# Fitting a minibinder to a putative pterin-4-alpha-carbinolamine dehydratase

This site poses a mixed chemical problem. Along a helix of the target, a putative pterin-4-alpha-carbinolamine dehydratase, oily side chains lie among charged and polar ones, so a binder must cover nonpolar surface while accommodating groups that need water or a hydrogen-bond partner. All structures and binding outcomes here are computer predictions, not measurements.

Target sequence: MVKRLTDEDRHAALRELPGWSAAEGREAIARTFVFKDFNEAFGFMARVALIAEKHDHHPEWRNVYKTVEVVLTTHDAGGVTARDIDLARAMNAIAAQLSPR

Starting binder, 91 residues: SDVENAPRMRMLREILDRMVEQYDGRLRAHREEGDEAGVRRVKAEIREFGAAFLREEMPDIREAAAEDGLAEEIAAFERLARRGVPALLRR

The two are predicted to dock like this:
């Protein structure tokens, strides 16, 4: 069973996650990814979907053209867990591979 | 059950639906304005998207999916994407 992080542990994890921050008014973390075009955004989402299915842990996200808005939380835990941190780290890695600029 | 409708396909199907929505919405907007040049530009983008994604992204995605036990799901995703591009171009 994965435990909800303390506020201190969540803040420490966020310091290691470029672009991620606490979601305002929610027990969640969030990042908006902006890609070169829809092709890159689509490729990002497809690659993230594979990881999400592999780990049975899924983001809340919204795509408009080249922008992907992401919110991560663990509903069963009522907040942010290590699973959210791990997925955020994977998303950052995928984005860097697709947009090395 | 049908792979295309399996629970493990949910995110992949949502992504495909988003792709169709995004392009179809842009086609409709240009048509409502009588902007034929805009329609042609969007269709060119749809063609380039289809060609570039299938050529440049899908091989890596298929390889990752096979390693993660999702080969059937990604094959279904690719098949649906290959049908979706021509369908958009006919709109």
């Amino acid at each position: 069973m994965v435990k909800r992080l303390t506020d201190e542990d969540r803040h420490a994890a966020l310091r290691e996650l470029p672009g991620w921050s606490a979601a305002e008014g929610r027990e969640a973390i969030a990042r908006t990814f902006v890609f070169k075009d829809f092709n890159e955004a689509f490729g990002f989402m497809a690659r993230v979907a594979l990881i999400a299915e592999k780990h049975d842990h899924h983001p809340e996200w919204r795509n408009v053209y080249k922008t992907v808005e992401v919110v991560l939380t663990t509903h069963d835990a009522g907040g942010v867990t290590a699973r959210d941190i791990d997925l955020a780290r994977a998303m950052n890695a995928i984005a860097a591979q697709l947009s090395p600029r | 059950s049908d792979v295309e409708n399996a629970p493990r396909m949910r995110m992949l199907r949502e992504i495909l639906d988003r792709m169709v929505e995004q392009y179809d919405g842009r086609l409709r907007a240009h048509r409502e304005e009588g902007d034929e040049a805009g329609v042609r530009r969007v269709k060119a983008e749809i063609r380039e998207f289809g060609a570039a994604f299938l050529r440049e992204e899908m091989p890596d995605i298929r390889e990752a999916a096979a390693e993660d036990g999702l080969a059937e799901e990604i094959a279904a995703f690719e098949r649906l994407a290959r049908r979706g591009v021509p369908a958009l171009l006919r709109r």

Each design is made from, and compared with, the best so far, called the working design. Residues belong to the binder unless marked as the target's.

## Helix 2 and the polar edge

In helix 2, E57 forms a salt bridge with target R47. What does E57W do to binding?

It greatly impairs predicted binding. W57 gives up the bridge, hydrogen-bonds to target N39 and lies against target G43 and L98. Contacts shift elsewhere too, suggesting that the rigid, bulky ring disturbs the fit.

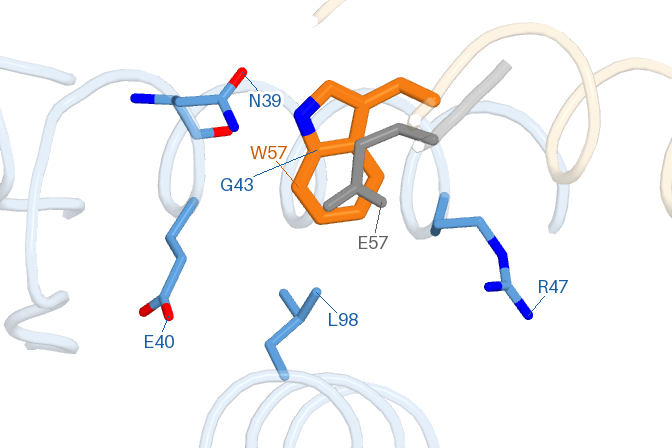
E57W, with the old side chain gray, the new one orange, and target N39, G43, R47 and L98 blue. Throughout, dashed lines are the polar contacts of just the one model drawn; a bond that most other predictions lack is treated as absent in the text.

R18 in helix 1 hydrogen-bonds to the backbone of target N63, while A64 in helix 2 grazes target L50. Are R18N and A64L likely to make the binder stickier?

Yes, it is predicted to be stickier, and both changes enter the working design. N18 and Q22 hydrogen-bond to target N63, and L64 rests on target R47. Better polar pairing, added packing or both could be responsible.

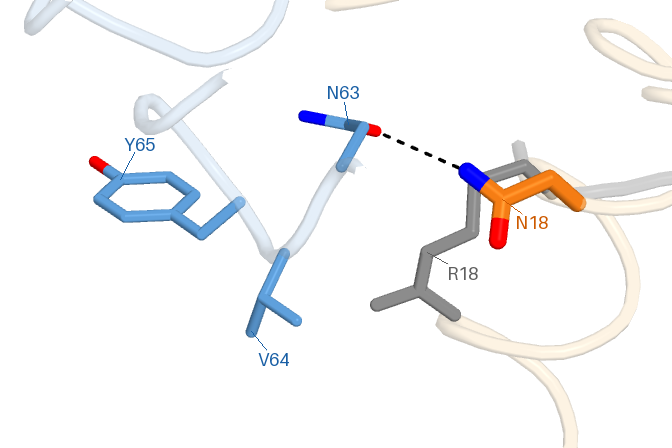
R18N beside target N63, V64 and Y65.

## Early helix 1 and the charged contacts

R10 brushes target E53, and M11 nestles among target A49, A52, P59 and W61. Following R10F and M11I, how does the binder compare with the working design?

It is predicted to bind comparably. F10 remains peripheral, while I11 trades target P59 and W61 for target E53 and H58, apparently an even exchange.

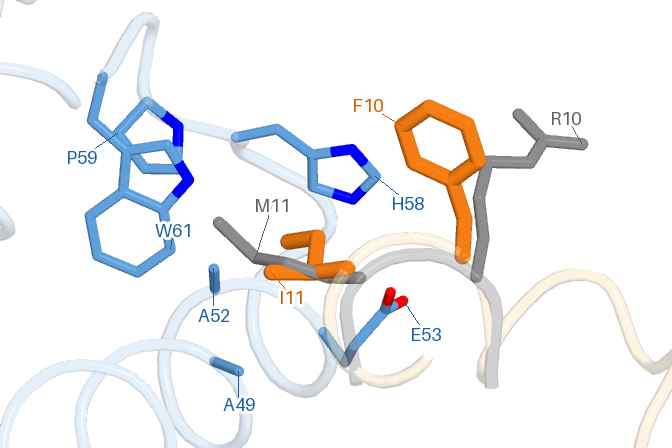
M11I and R10F near target A49, E53, H58 and W61.

R10 and L16 lightly touch target E53 and F42, respectively, and D60 in helix 2 forms a salt bridge with target R47. True or false: R10G, L16Y and D60K together strengthen binding.

False; predicted binding gets much weaker. G10 has no stable contact and Y16 stays marginal, while K60 puts a positive charge beside target R47. Repulsion is a plausible cause, though glycine may also loosen helix 1.

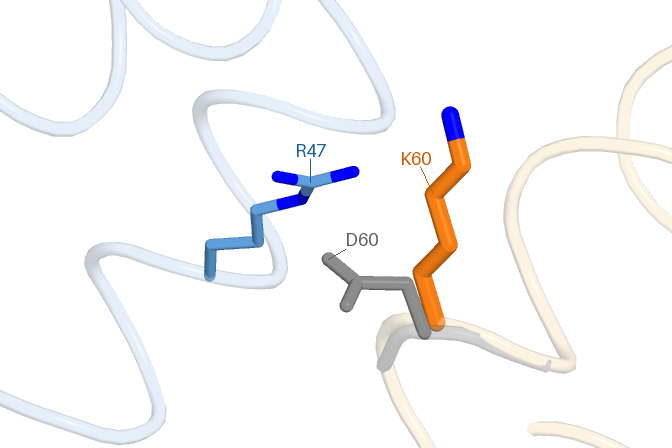
D60K beside target R47.

## The aromatic patch and its surroundings

P7 grazes target E53, while F49 in helix 2 covers target F38, N39 and F42. How would P7Y and F49N change the interaction?

They are predicted to weaken it greatly. Y7 finds no lasting partner, and N49 keeps only target N39. Losing contact with the target's aromatic rings is the likeliest cost.

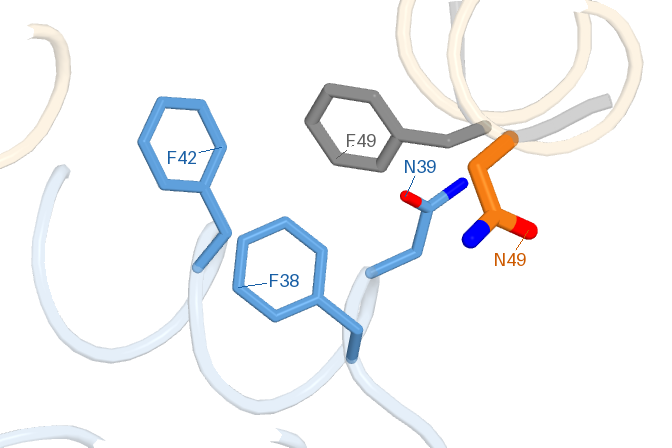
F49N with target F38, N39 and F42.

One turn along, F53 lies against target N39 and F42. What does F53R do to binding?

It severely impairs modelled binding. R53 reaches target N39 but no longer target F42, suggesting that a flexible, charged side chain cannot replace the ring on this oily surface.

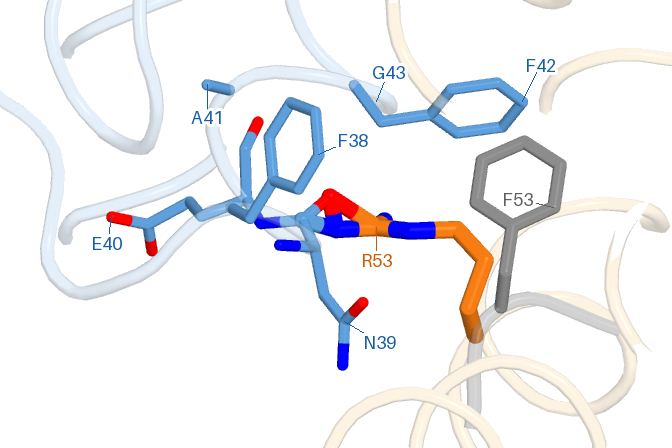
F53R near target F38, N39, F42 and G43.

E57 and I61 both meet target R47, and L70 in helix 3 rests on target L50. Are E57K, I61F and L70H likely to make the binder stickier?

No, it is predicted to be far less sticky. K57 turns to target N39 and L98, F61 spreads over target A46, R47 and L50, and H70 retains target L50. Both salt bridges to target R47 disappear. Crowding and altered polarity may contribute, but their effects cannot be separated.

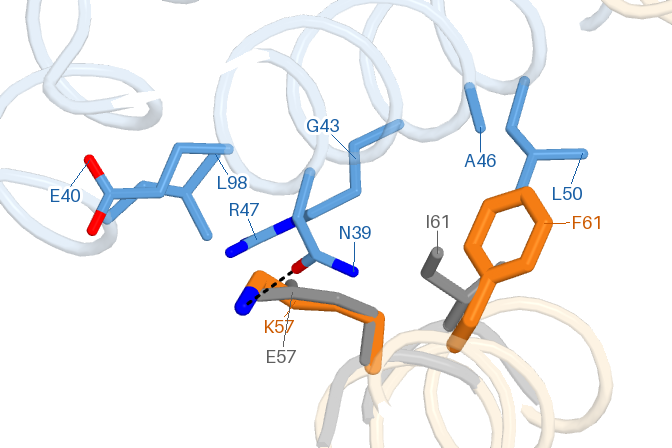
I61F and E57K among target N39, A46, R47, L50 and L98.

F49 and F53 share target F42, and L70 contacts target L50. Following F49Q, F53L and L70V, how does the binder compare?

It is predicted to bind much worse than the working design. Q49 hydrogen-bonds to target N39 but leaves the aromatic rings, L53 keeps target F42, and V70 scarcely reaches target L50. Thinner nonpolar coverage probably explains the loss.

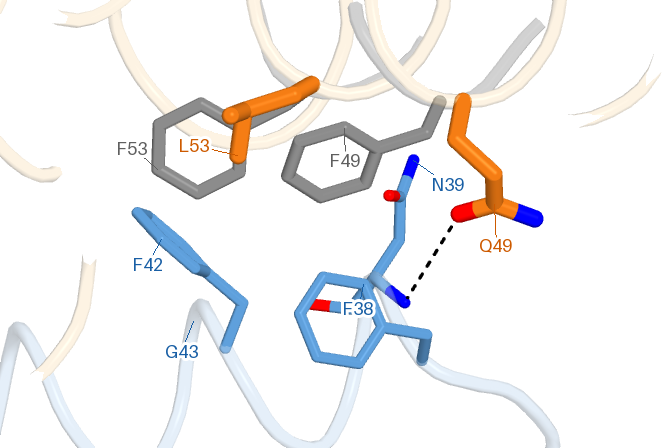
F49Q and F53L with target F38, N39 and F42.

M11 sits by target A49 and W61, Q22 hydrogen-bonds to target N63 and Y65, and the binder's A52 skims target N39. True or false: M11L, Q22Y and A52L strengthen binding.

False; predicted binding is essentially unchanged. L11 meets target A49 and H58, Y22 lies on target F38 and Y65, and L52 reaches target N39. New packing may offset the lost hydrogen bonds.

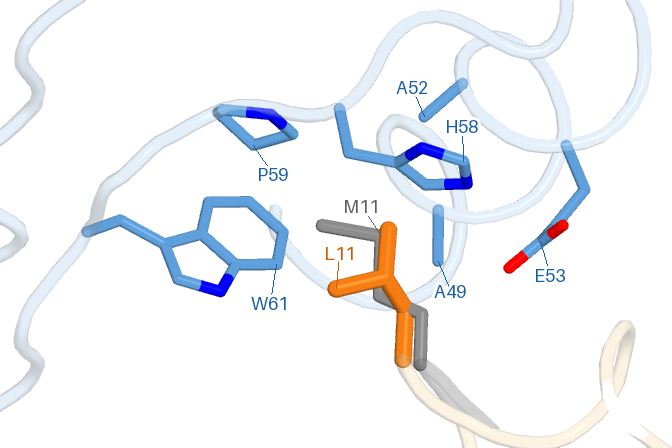
M11L among target A49, H58, P59 and W61.

E56 in helix 2 only brushes target N39. How would E56Q change the interaction?

It is not expected to change it. Q56 makes no persistent contact, so the charge here seems to contribute little.

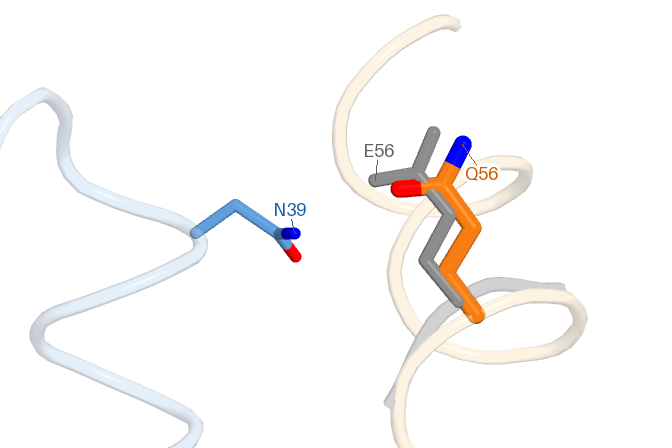
E56Q near target N39.

I15 in helix 1 fits against target F42, M45, A46 and W61, while the binder's A52 grazes target N39 and F53 covers target N39 and F42. What do I15W, A52S and F53L do to binding?

They sharply impair predicted binding. No reliable bound arrangement emerges, so contacts cannot explain the result. Tryptophan may be too large for position 15, although removing the F53 ring could also matter.

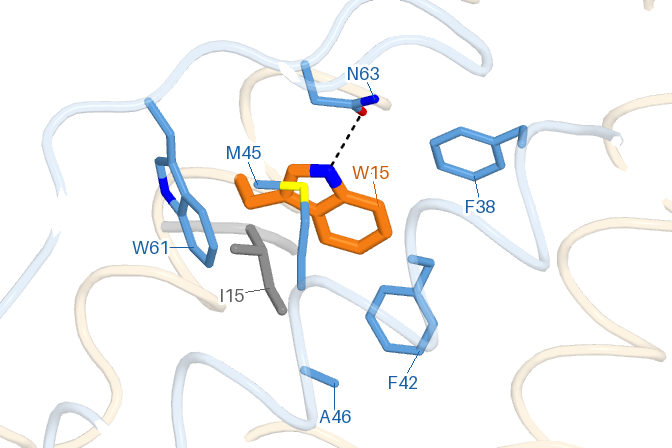
I15W with target F42, M45, A46 and W61.

A81 in helix 3 has no stable contact with the target. Is A81F likely to make the binder stickier?

Yes, predicted binding improves, and the working design takes on F81. The larger side chain reaches target F42, probably extending the nonpolar enclosure around that ring.

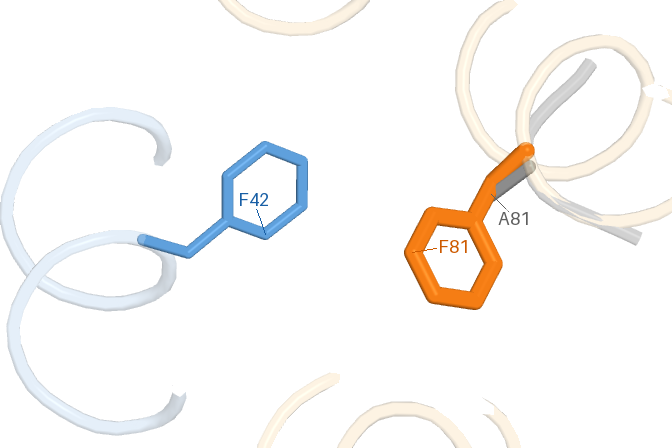
A81F beside target F42.

## The polar rim

E57 still pairs with target R47. Following E57R, how does the binder compare with the working design?

It is expected to bind comparably. R57 hydrogen-bonds to target N39 and touches target L98, and D60 also loses its bridge to target R47. These bridges therefore seem replaceable, which points to shape as the earlier problem with W57.

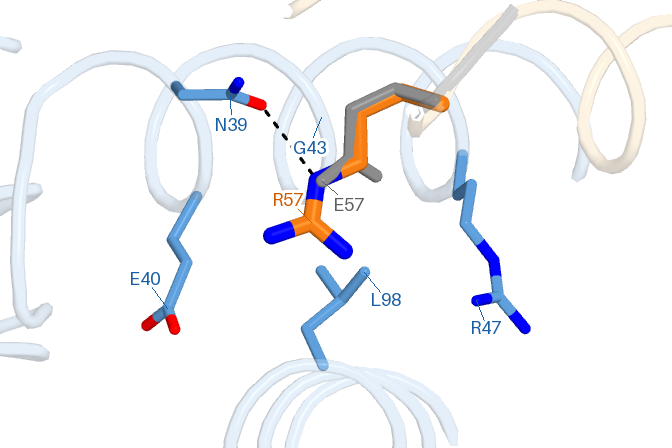
E57R among target N39, R47 and L98.

N18 hydrogen-bonds to N63 on a target strand. True or false: N18H strengthens binding.

False; computed binding stays about the same. H18 keeps that bond and adds packing and a backbone hydrogen bond to the same residue. Either polar side chain appears adequate.

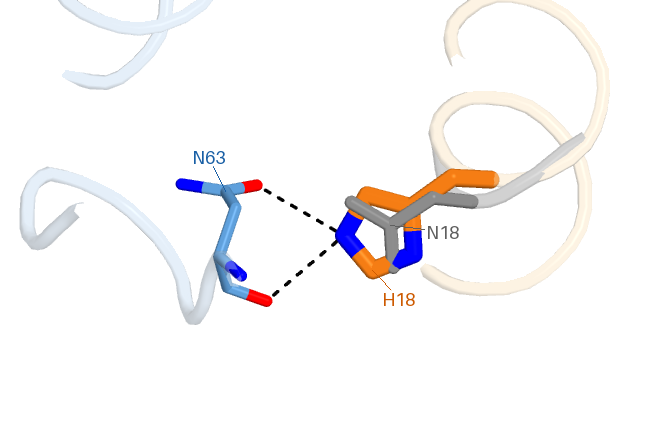
N18H beside target N63.

With N18 bonded to target N63 and E56 just touching target N39, how would N18E and E56A change the interaction?

They are predicted to weaken it. E18 loses the hydrogen bond, A56 has no lasting contact, and Q22 slips off target V64. Since E56Q removes the charge at position 56 harmlessly, position 18 is the likelier cause.

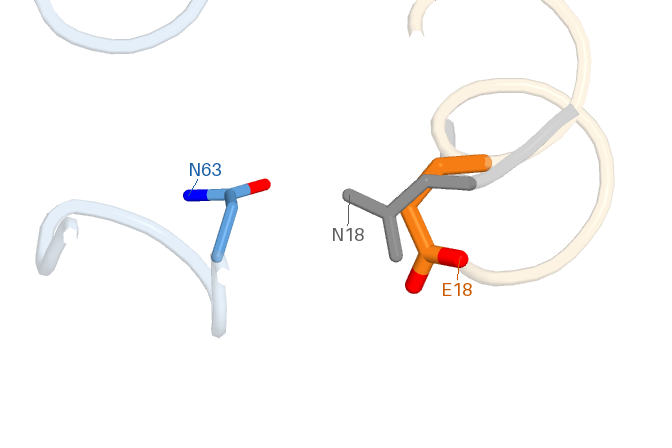
N18E beside target N63.

## Along the target helix

I15 contacts target F42, M45, A46 and W61, while E57 and D68 in helix 2 form salt bridges with target R47 and K54, respectively. What do I15L, E57Q and D68V do to binding?

They improve predicted binding, and all three join the working design. L15 keeps its neighbours except target W61. Q57 lies on target G43 and hydrogen-bonds to target R47, V68 leans on target K54, and L64 and I74 gain target L50. Better packing may outweigh the lost bridges, but no single change can be credited.

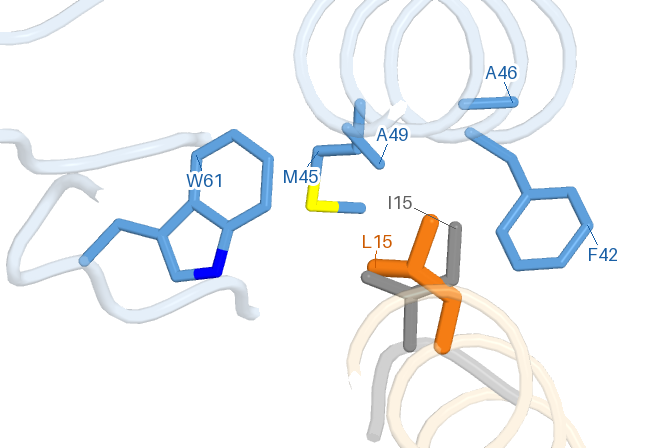
I15L among target F42, M45, A46 and W61.

L16 in helix 1 barely reaches target F42. Is L16Y alone likely to make the binder stickier?

No, predicted binding is about the same. Y16 remains just as marginal, which suggests that its earlier companions, R10G and D60K, account for that design's loss.

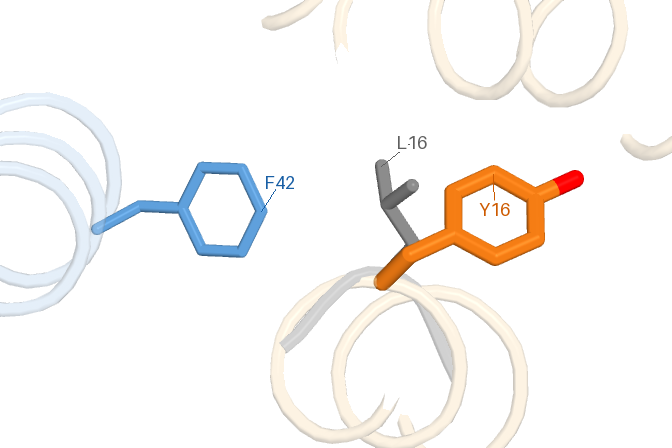
L16Y near target F42.

In helix 2, G50 has no regular target partner, and D60 pairs with target R47. Following G50A and D60E, how does the binder compare?

Modelled binding is comparable. A50 stays out of contact and E60 preserves the salt bridge, so either acid seems to serve.

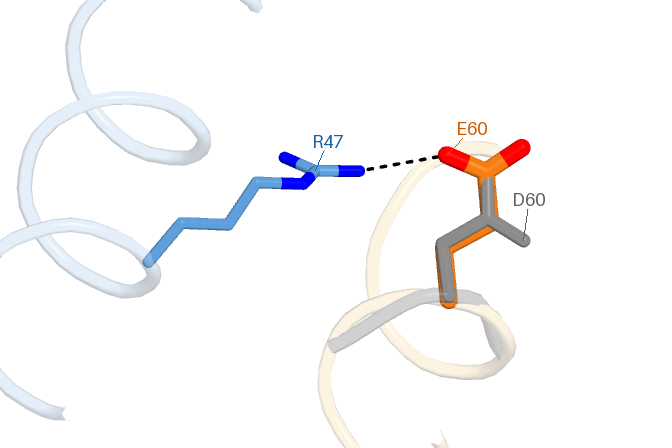
D60E beside target R47.

## The whole interface

The best design carries I15L, R18N, E57Q, A64L, D68V and A81F, and is predicted to bind far better than the start.

Its sequence: SDVENAPRMRMLRELLDNMVEQYDGRLRAHREEGDEAGVRRVKAEIREFGAAFLREQMPDIRELAAEVGLAEEIAAFERLFRRGVPALLRR

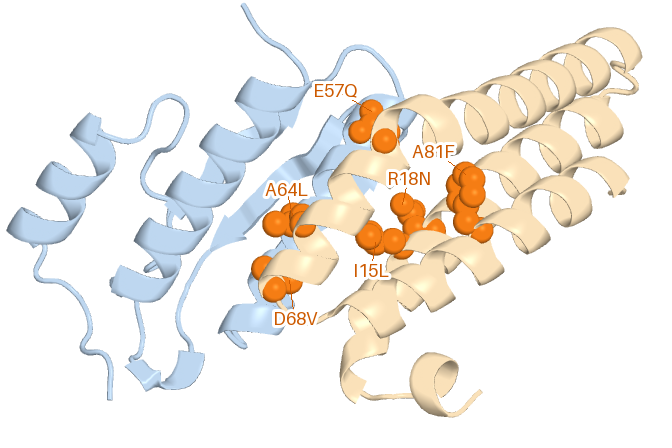
The final complex, with the target pale blue, the binder pale orange, and side chains that differ from the start as orange spheres.

The predictions favor a nonpolar cluster around target F38 and F42, with phenylalanines at binder positions 49, 53 and 81, supported by M19, Y23, F77 and a medium-sized aliphatic residue at 15. Further along, they favor aliphatic side chains at 61, 64, 68, 70 and 74 against target L50 and the long side chains of target R47 and K54, though that evidence comes from contacts and combined changes.

At the rim, they favor asparagine or histidine at 18 to hydrogen-bond with target N63, and either acid at 60. Position 57 accepts flexible polar residues such as glutamine, glutamate or arginine, and position 11 tolerates several nonpolar ones. The predictions argue against polar replacements at 49 or 53 and tryptophan at 57, and, less certainly, against tryptophan at 15, glutamate at 18 and lysine at 60.